# Substitutions in a minibinder against an Acidobacteriota response regulatory domain

The target was a response regulatory domain-containing protein from an Acidobacteriota bacterium.

Target sequence: MNLARSAPTLLASAPGAIKASASEIDIRSIPVTRILIVDDNPAVRRYLRAILEQQESWKVCGEARTGAEALHQVLEATPDLVVLDYQMPDLNGVDVARQIAEMFPKLPILMVTLHLSTQLSEAAREAGVRGACAKQDIGSVVEAVDLLLHDKTYFPMNSTAPSA

Starting binder sequence: SLSPEEKEKKFMVVLAQAMGEVNEFVKKYKETMTKEELREEGKKIAEKYGKQLEDPEDFVKSVLEFNEFMIN

Co-folded model of the target and the binder:
């Protein structure tokens, strides 16, 4: 029996009995989703941390202020998901996303940016970004992160009239 | 009295509420209010929520910095 998904505790081999023995070993380590926040504004990072860490199983494992720091932190902090801004002082978020996706093609990236356009959403998708939302719709970030963690995408439709 | 962990959790919950309210009013009024009017509303929001905290100085500063970012 394999209990070692993300838990550090020793596993027992017998199925079923393990759930009954929680008092002697920590067989129920809650997996912690590790999220990297990339944004050059410290108040935005603080806000994102506040809303994301309200989810019991999510932790912000690192923060970055620049594209170069983000690339470094992906290697150092080994996140399960990256929340990435477009505007940074050194690199734009689409270029950063492309580099992350080249190194870690399966690492989901959510772009959260003040000014989201159709053109930016398309560029982000081409770079390997799995979801995008505007900072004005920050209530959607928790939903978006959840979708990306379950191998879905999140690209909200603006109010353009759909063609048939 | 609250433990350090409980104080931090309360701080973060209240911060999310305050910054969420800032986000909503800037979204609604950015085109119709001056930046000075938006700053004054952000100050009112920061002070309103800060009253729930024992030491609101860092909280208020954070909310106002966020408000300034959203205005610009």
């Amino acid at each position: 029996m394999n209990l070692a998904r993300s838990a550090p505790t020793l596993l027992a081999s017998a199925p079923g009995a393990i759930k009954a023995s929680a008092s002697e070993i920590d067989i129920r380590s809650i997996p912690v989703t590790r999220i990297l926040i990339v944004d050059d504004n410290p108040a935005v990072r603080r806000y994102l941390r506040a809303i994301l860490e309200q989810q019991e199983s999510w932790k912000v494992c690192g923060e970055a202020r620049t594209g170069a720091e983000a690339l470094h932190q992906v290697l150092e902090a080994t996140p399960d998901l990256v929340v990435l801004d477009y505007q940074m002082p050194d690199l734009n978020g689409v270029d950063v996303a492309r580099q992350i996706a080249e190194m870690f093609p399966k690492l989901p990236i959510l772009m959260v940016t003040l000014h989201l356009s159709t053109q930016l959403s398309e560029a982000a998708r081409e770079a390997g970004v799995r979801g995008a939302c505007a900072k004005q719709d920050i209530g959607s970030v928790v939903e978006a992160v959840d979708l990306l963690l379950h191998d879905k995408t999140y690209f909200p439709m603006n109010s353009t009239a759909p063609s048939a | 009295s609250l433990s350090p962990e409980e104080k931090e959790k309360k701080f973060m919950v209240v911060l999310a509420q305050a910054m969420g309210e800032v986000n909503e009013f800037v979204k609604k009024y950015k085109e119709t209010m001056t930046k000075e009017e938006l700053r004054e509303e952000g100050k009112k929001i920061a002070e309103k929520y800060g009253k729930q905290l024992e030491d609101p100085e860092d909280f208020v500063k954070s909310v106002l910095e966020f408000n300034e970012f959203m205005i610009n």

All structures, and all verdicts on whether a substitution helped, hurt or preserved binding, were computed rather than measured.

## Step 1: F11R

F11R, in the binder's first helix, was inferior to the starting design by the score. F11 had rested against the target's R46, whereas the arginine found no lasting partner. An aromatic ring can lie along an arginine side chain, while a second positive charge probably tended to avoid it.

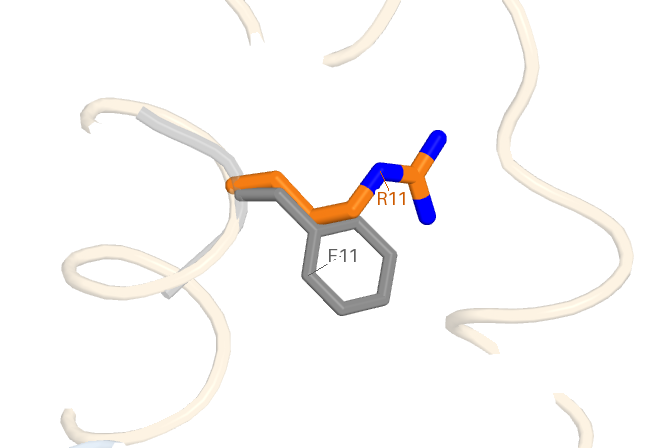
F11R, with the old binder laid onto the new pose and no target residue near enough to draw; close-ups show the old side chain in gray, the new one in orange and target residues in blue. These views use one predicted model apiece and draw its polar contacts as dashes; the text goes by what most predictions agree on, which may be fewer bonds.

## Step 2: N23D

Predicted affinity decreased sharply with N23D, further along helix 1. The asparagine had lain against the target's Q136 and hydrogen bonded to its backbone, but aspartate only grazed Q136 and I138. Although similar in shape, aspartate lacks the amide's hydrogen bond donor, which may have been the important loss.

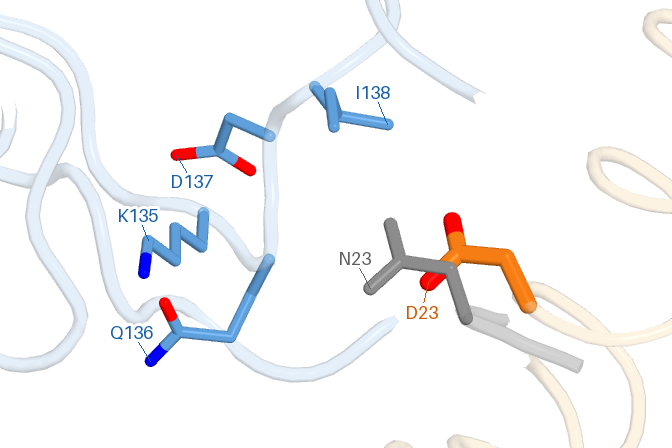
N23D beside target residues K135, Q136, D137 and I138.

## Step 3: E65F

In helix 3, E65F was predicted to diminish binding greatly. The glutamate had only brushed the target's A43, yet the variant could not be placed reliably on the target. That faint contact did not explain so large an effect.

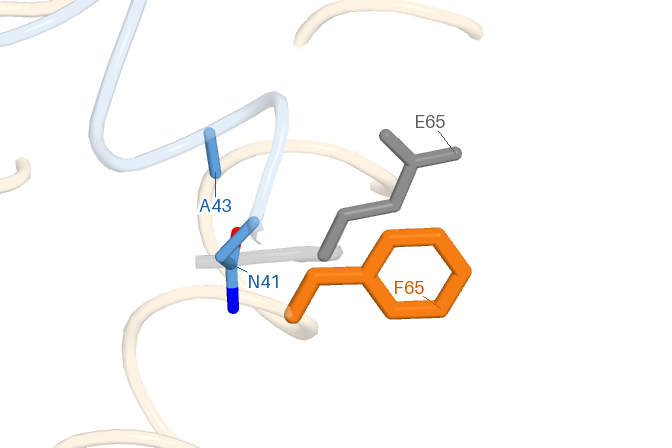
E65F with the target's N41 and A43.

## Step 4: F59L

F59L was superior by the score and was carried forward as the best design so far. Neither side chain at this helix 3 position made a persistent contact with the target, so the interface offered no direct explanation. The smaller leucine may have helped the binder's own helices fit together.

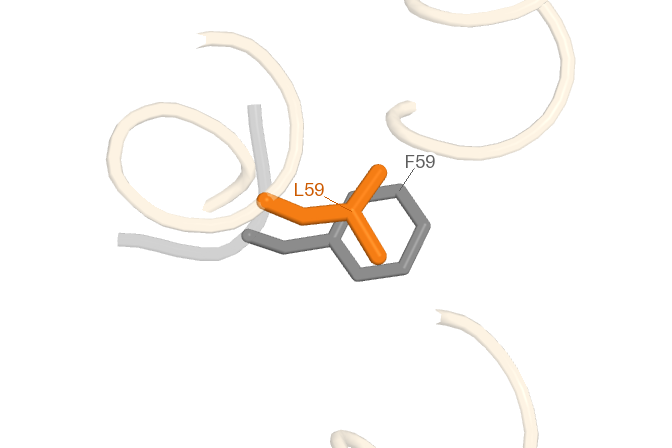
F59L, with no target residue close enough to be drawn.

## Step 5: F66L

Adding F66L in helix 3 decreased predicted affinity relative to the F59L design. Leucine touched the same target residues as phenylalanine: A43, V44 and Y47. Elsewhere, the binder gained a salt bridge from E8 to target R46, a contact from L15 to target Y47 and a hydrogen bond from E65 to target N41.

However, binder residues N23 and S62 lost their hydrogen bonds to the target's Q136 backbone and R46, respectively, and binder K27 lost its salt bridge to target D137. The smaller side chain may have let the binder settle differently, at a net cost.

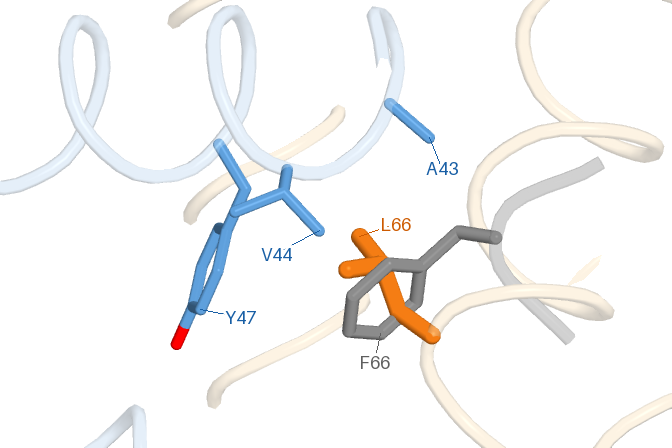
F66L against target residues A43, V44 and Y47.

## Step 6: M12V

By the score, M12V in helix 1 was far inferior to the best design so far. Methionine had reached both R49 and A50 of the target, while valine kept only A50. Valine also branches close to the backbone and is poorly suited to helices, which may have mattered more than the missing contact.

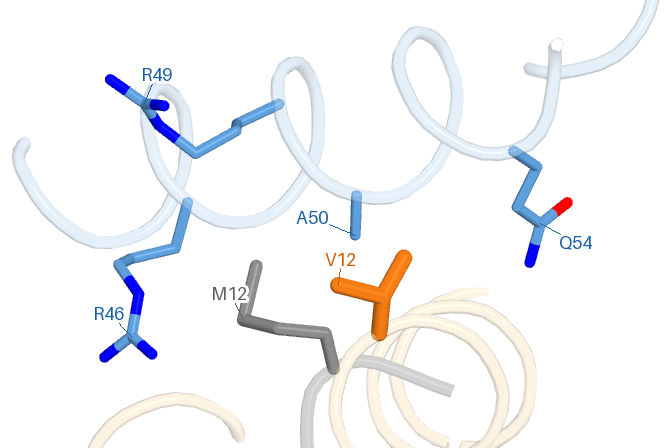
M12V near the target's R46, R49, A50 and Q54.

## Step 7: L15N

L15N brought a large decrease in predicted affinity. The leucine, in helix 1, had leaned on the target's R46, and with asparagine no dependable binding arrangement emerged. A short polar amide was probably a poor replacement for a hydrophobic group able to cover the arginine's hydrocarbon stem.

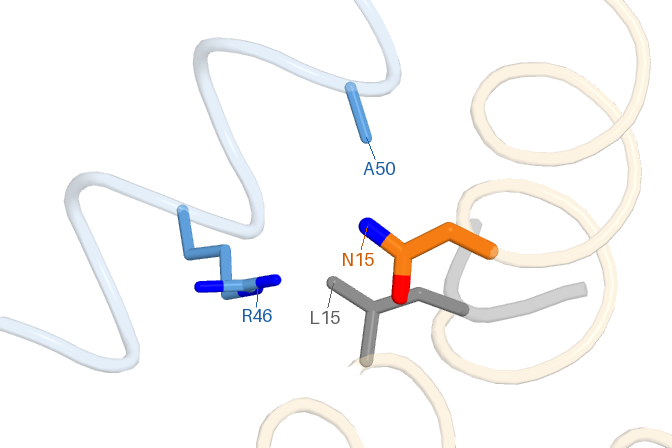
L15N with target residues R46 and A50.

## Step 8: M70E

The helix 3 substitution M70E was predicted to diminish binding severely. Methionine had made light contact with the target's L114, K135 and Q136, but glutamate held on to none of them, not even the oppositely charged lysine. This spot appeared to prefer an uncharged, greasy side chain.

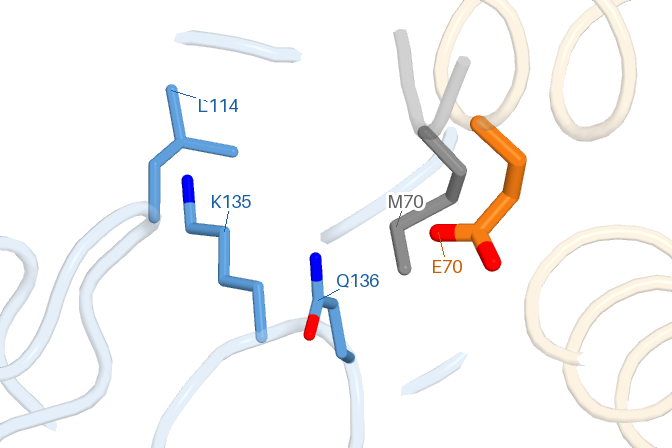
M70E alongside the target's L114, K135 and Q136.

## Step 9: G20D

Predicted affinity increased with G20D in helix 1, and it joined F59L in the best design so far. Glycine had offered the target's Y47 only a backbone hydrogen bond. Aspartate retained that bond, added one from its side chain and nestled against the tyrosine. A carboxylate is a good acceptor for a tyrosine hydroxyl, which plausibly accounted for the gain.

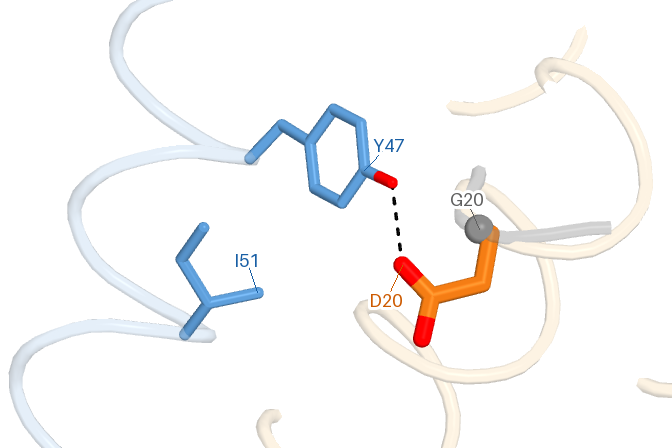
G20D next to target residues Y47 and I51.

## Step 10: F66D

F66D was far inferior by the score to the G20D/F59L design. The phenyl ring had covered the target's A43, V44 and Y47, whereas the aspartate variant could not be docked with any certainty. Pressing a charge onto this largely nonpolar patch would probably strip it of water with little compensation.

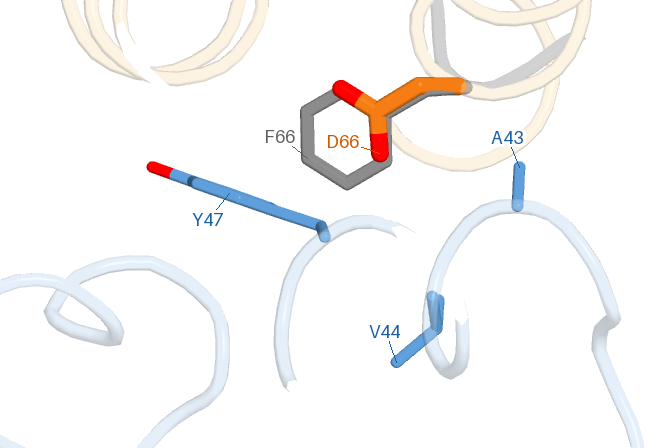
The F66D variant laid onto the earlier design's pose, with target residues A43, V44 and Y47.

## Step 11: F69Y

F69Y, in helix 3, was predicted to boost binding, making G20D/F59L/F69Y the best design so far. Phenylalanine had sat against the target's N41, V44 and K135. Tyrosine preserved those contacts, also reached target L114 and formed a hydrogen bond with K135. The likely advantage was that its hydroxyl added a polar interaction without sacrificing the ring.

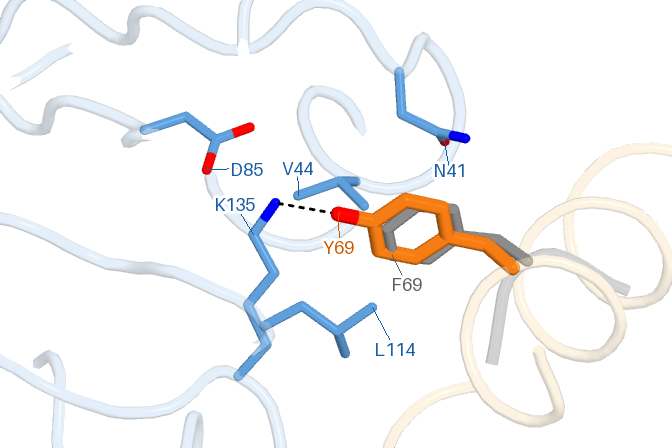
F69Y among the target's N41, V44, D85, L114 and K135.

## Step 12: M12Y

M12Y left predicted affinity essentially unchanged, so methionine stayed. Tyrosine lay across the target's R49 and A50 just as methionine had. There was apparently room for a ring here, but the extra bulk found no new partner.

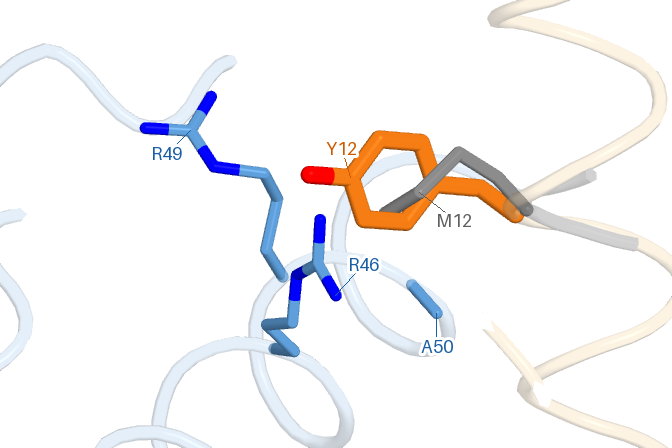
M12Y with target residues R46, R49 and A50.

## Step 13: M12Q

With M12Q, the design was about level with the best so far by the score, and the substitution was not kept. Glutamine still touched the target's A50 but exchanged the R49 contact for a hydrogen bond to target E53. Either the two roughly canceled, or neither contributed much.

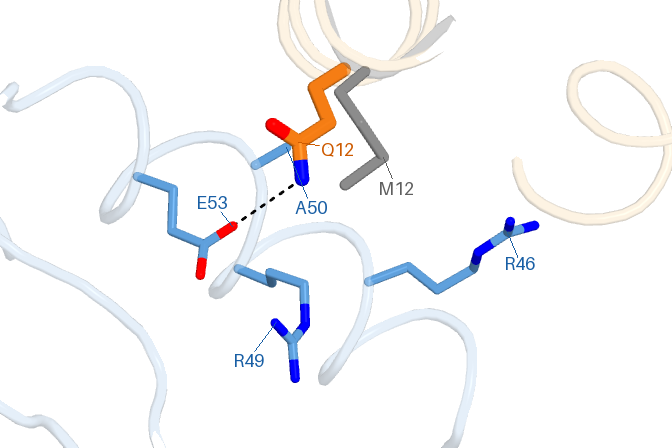
M12Q near the target's R46, R49, A50 and E53.

## Step 14: D20I

A steep decrease in predicted affinity followed D20I. The aspartate's hydrogen bond and close fit to target Y47 disappeared, and isoleucine met target I51 instead. Binder N23 regained a hydrogen bond to the target's Q136 backbone, and binder F66 regained contact with target A43, but these did not compensate. Together with the glycine comparison, this suggested that position 20 benefited from a polar partner for Y47 more than from bulk.

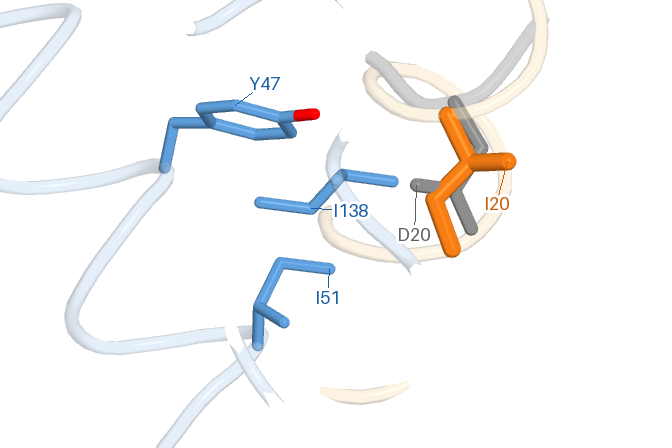
D20I with target residues Y47, I51 and I138.

## Step 15: M12N

M12N was predicted to leave binding about the same and was not adopted. Asparagine only skimmed the target's A50 and Q54, giving up methionine's firmer contact with R49 and A50. Those contacts therefore seemed dispensable. Since tyrosine, glutamine and asparagine were all tolerated, valine's branching next to the backbone was a more plausible cause of its result than its short reach.

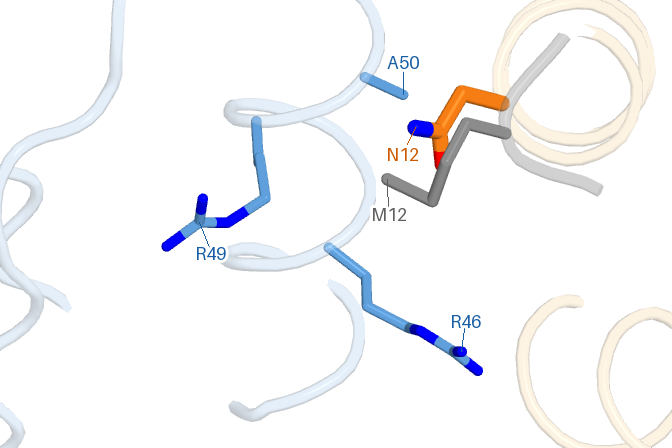
M12N beside the target's R46, R49 and A50.

## Step 16: N23M

By the score, N23M was markedly inferior. In the best design so far, N23 hydrogen bonded to the backbone of target K135. Methionine replaced this with nonpolar contacts to the target's Y47 and I138, while binder F66 picked up target A43. Neither methionine nor aspartate has a side-chain donor, so both results pointed to a need for one facing this target loop.

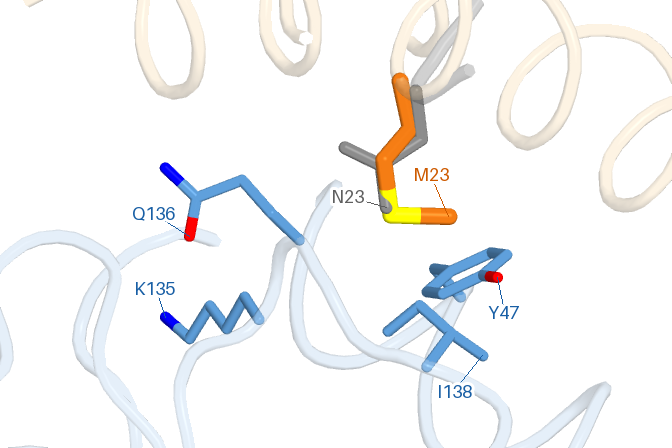
N23M among target residues Y47, K135, Q136 and I138.

## Step 17: E65R

E65R strongly decreased predicted affinity. Glutamate had made only glancing contact with the target's P42 and A43, and the arginine variant yielded no trustworthy model of the complex. As with phenylalanine, the contacts left the result unexplained. Both substitutions removed a negative charge, which may have supported the binder's fold or its attraction to a target face bearing several basic residues.

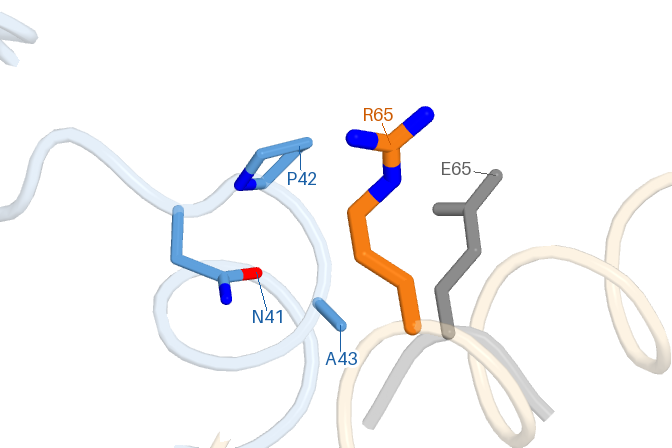
E65R with the target's N41, P42 and A43.

## Step 18: F66M

F66M was predicted to diminish binding. Methionine kept the ring's contacts with target V44 and Y47 and added A43, while binder D20 recovered its backbone hydrogen bond to Y47. As with leucine, reaching the same patch was not enough. The broad, rigid phenyl ring probably fitted it better than either nonaromatic hydrophobe, and much better than aspartate.

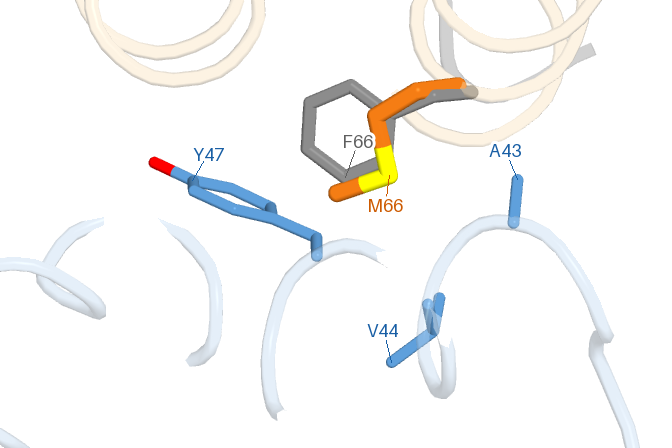
F66M against target residues A43, V44 and Y47.

## Step 19: S62E

S62E, in helix 3, was far inferior by the score. Serine had hydrogen bonded to the target's R46, and glutamate instead lay against it and formed a salt bridge. Meanwhile, binder D58 lost its own salt bridge to R46. The longer acid seemingly competed with its neighbor, disrupting an arrangement in which serine and aspartate shared the arginine.

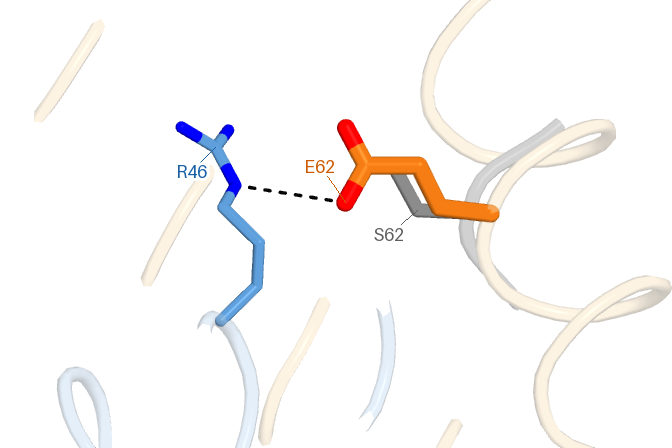
S62E beside the target's R46.

## The final design and what the predictions favor

The best design overall was G20D/F59L/F69Y. It was far superior to the start by the score, and its interface was modelled with confidence.

Final binder sequence: SLSPEEKEKKFMVVLAQAMDEVNEFVKKYKETMTKEELREEGKKIAEKYGKQLEDPEDLVKSVLEFNEYMIN

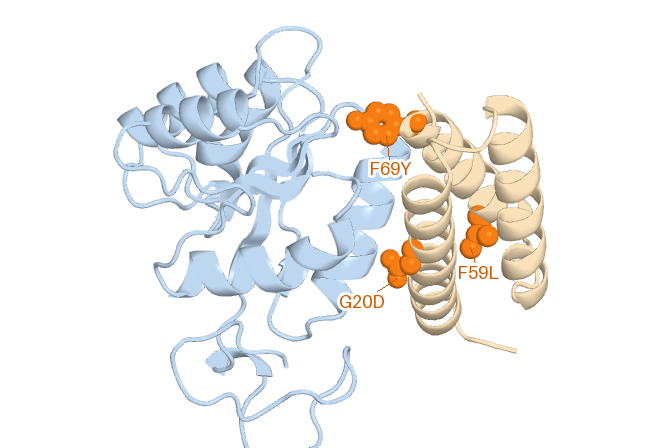
The whole final complex, with the target in pale blue, the binder in pale orange and the side chains changed by G20D/F59L/F69Y as orange spheres.

The predictions favored a binder whose first and third helices engaged both the target helix carrying R46 and Y47 and the target loop around K135. Target R46 was best served by hydrophobic side chains at binder positions 11 and 15, an aspartate at 58 and a small hydroxyl group at 62. The patch around target V44 and Y47 preferred phenylalanine at binder position 66, with aspartate at 20 hydrogen bonding to the tyrosine. Binder M19 also lay against Y47, but was never varied.

Toward the target's loops, the favored binder residues were N23 for a hydrogen bond to the target backbone, Y69 for its ring and hydroxyl, and a nonpolar M70. Binder K27 paired with target D137, though it too went untested. Leucine at binder position 59 and glutamate at 65 were preferred despite little or no target contact, and position 12 accepted varied side chains.

The predictions argued against putting charged or polar groups in place of the binder's F11, L15, F66 or M70, and against trading the hydrogen bonds at 20 and 23 for hydrophobic contacts. They also disfavored valine at 12, aspartate at 23, a competing acid at 62, loss of the acid at 65 and loss of the ring at 66.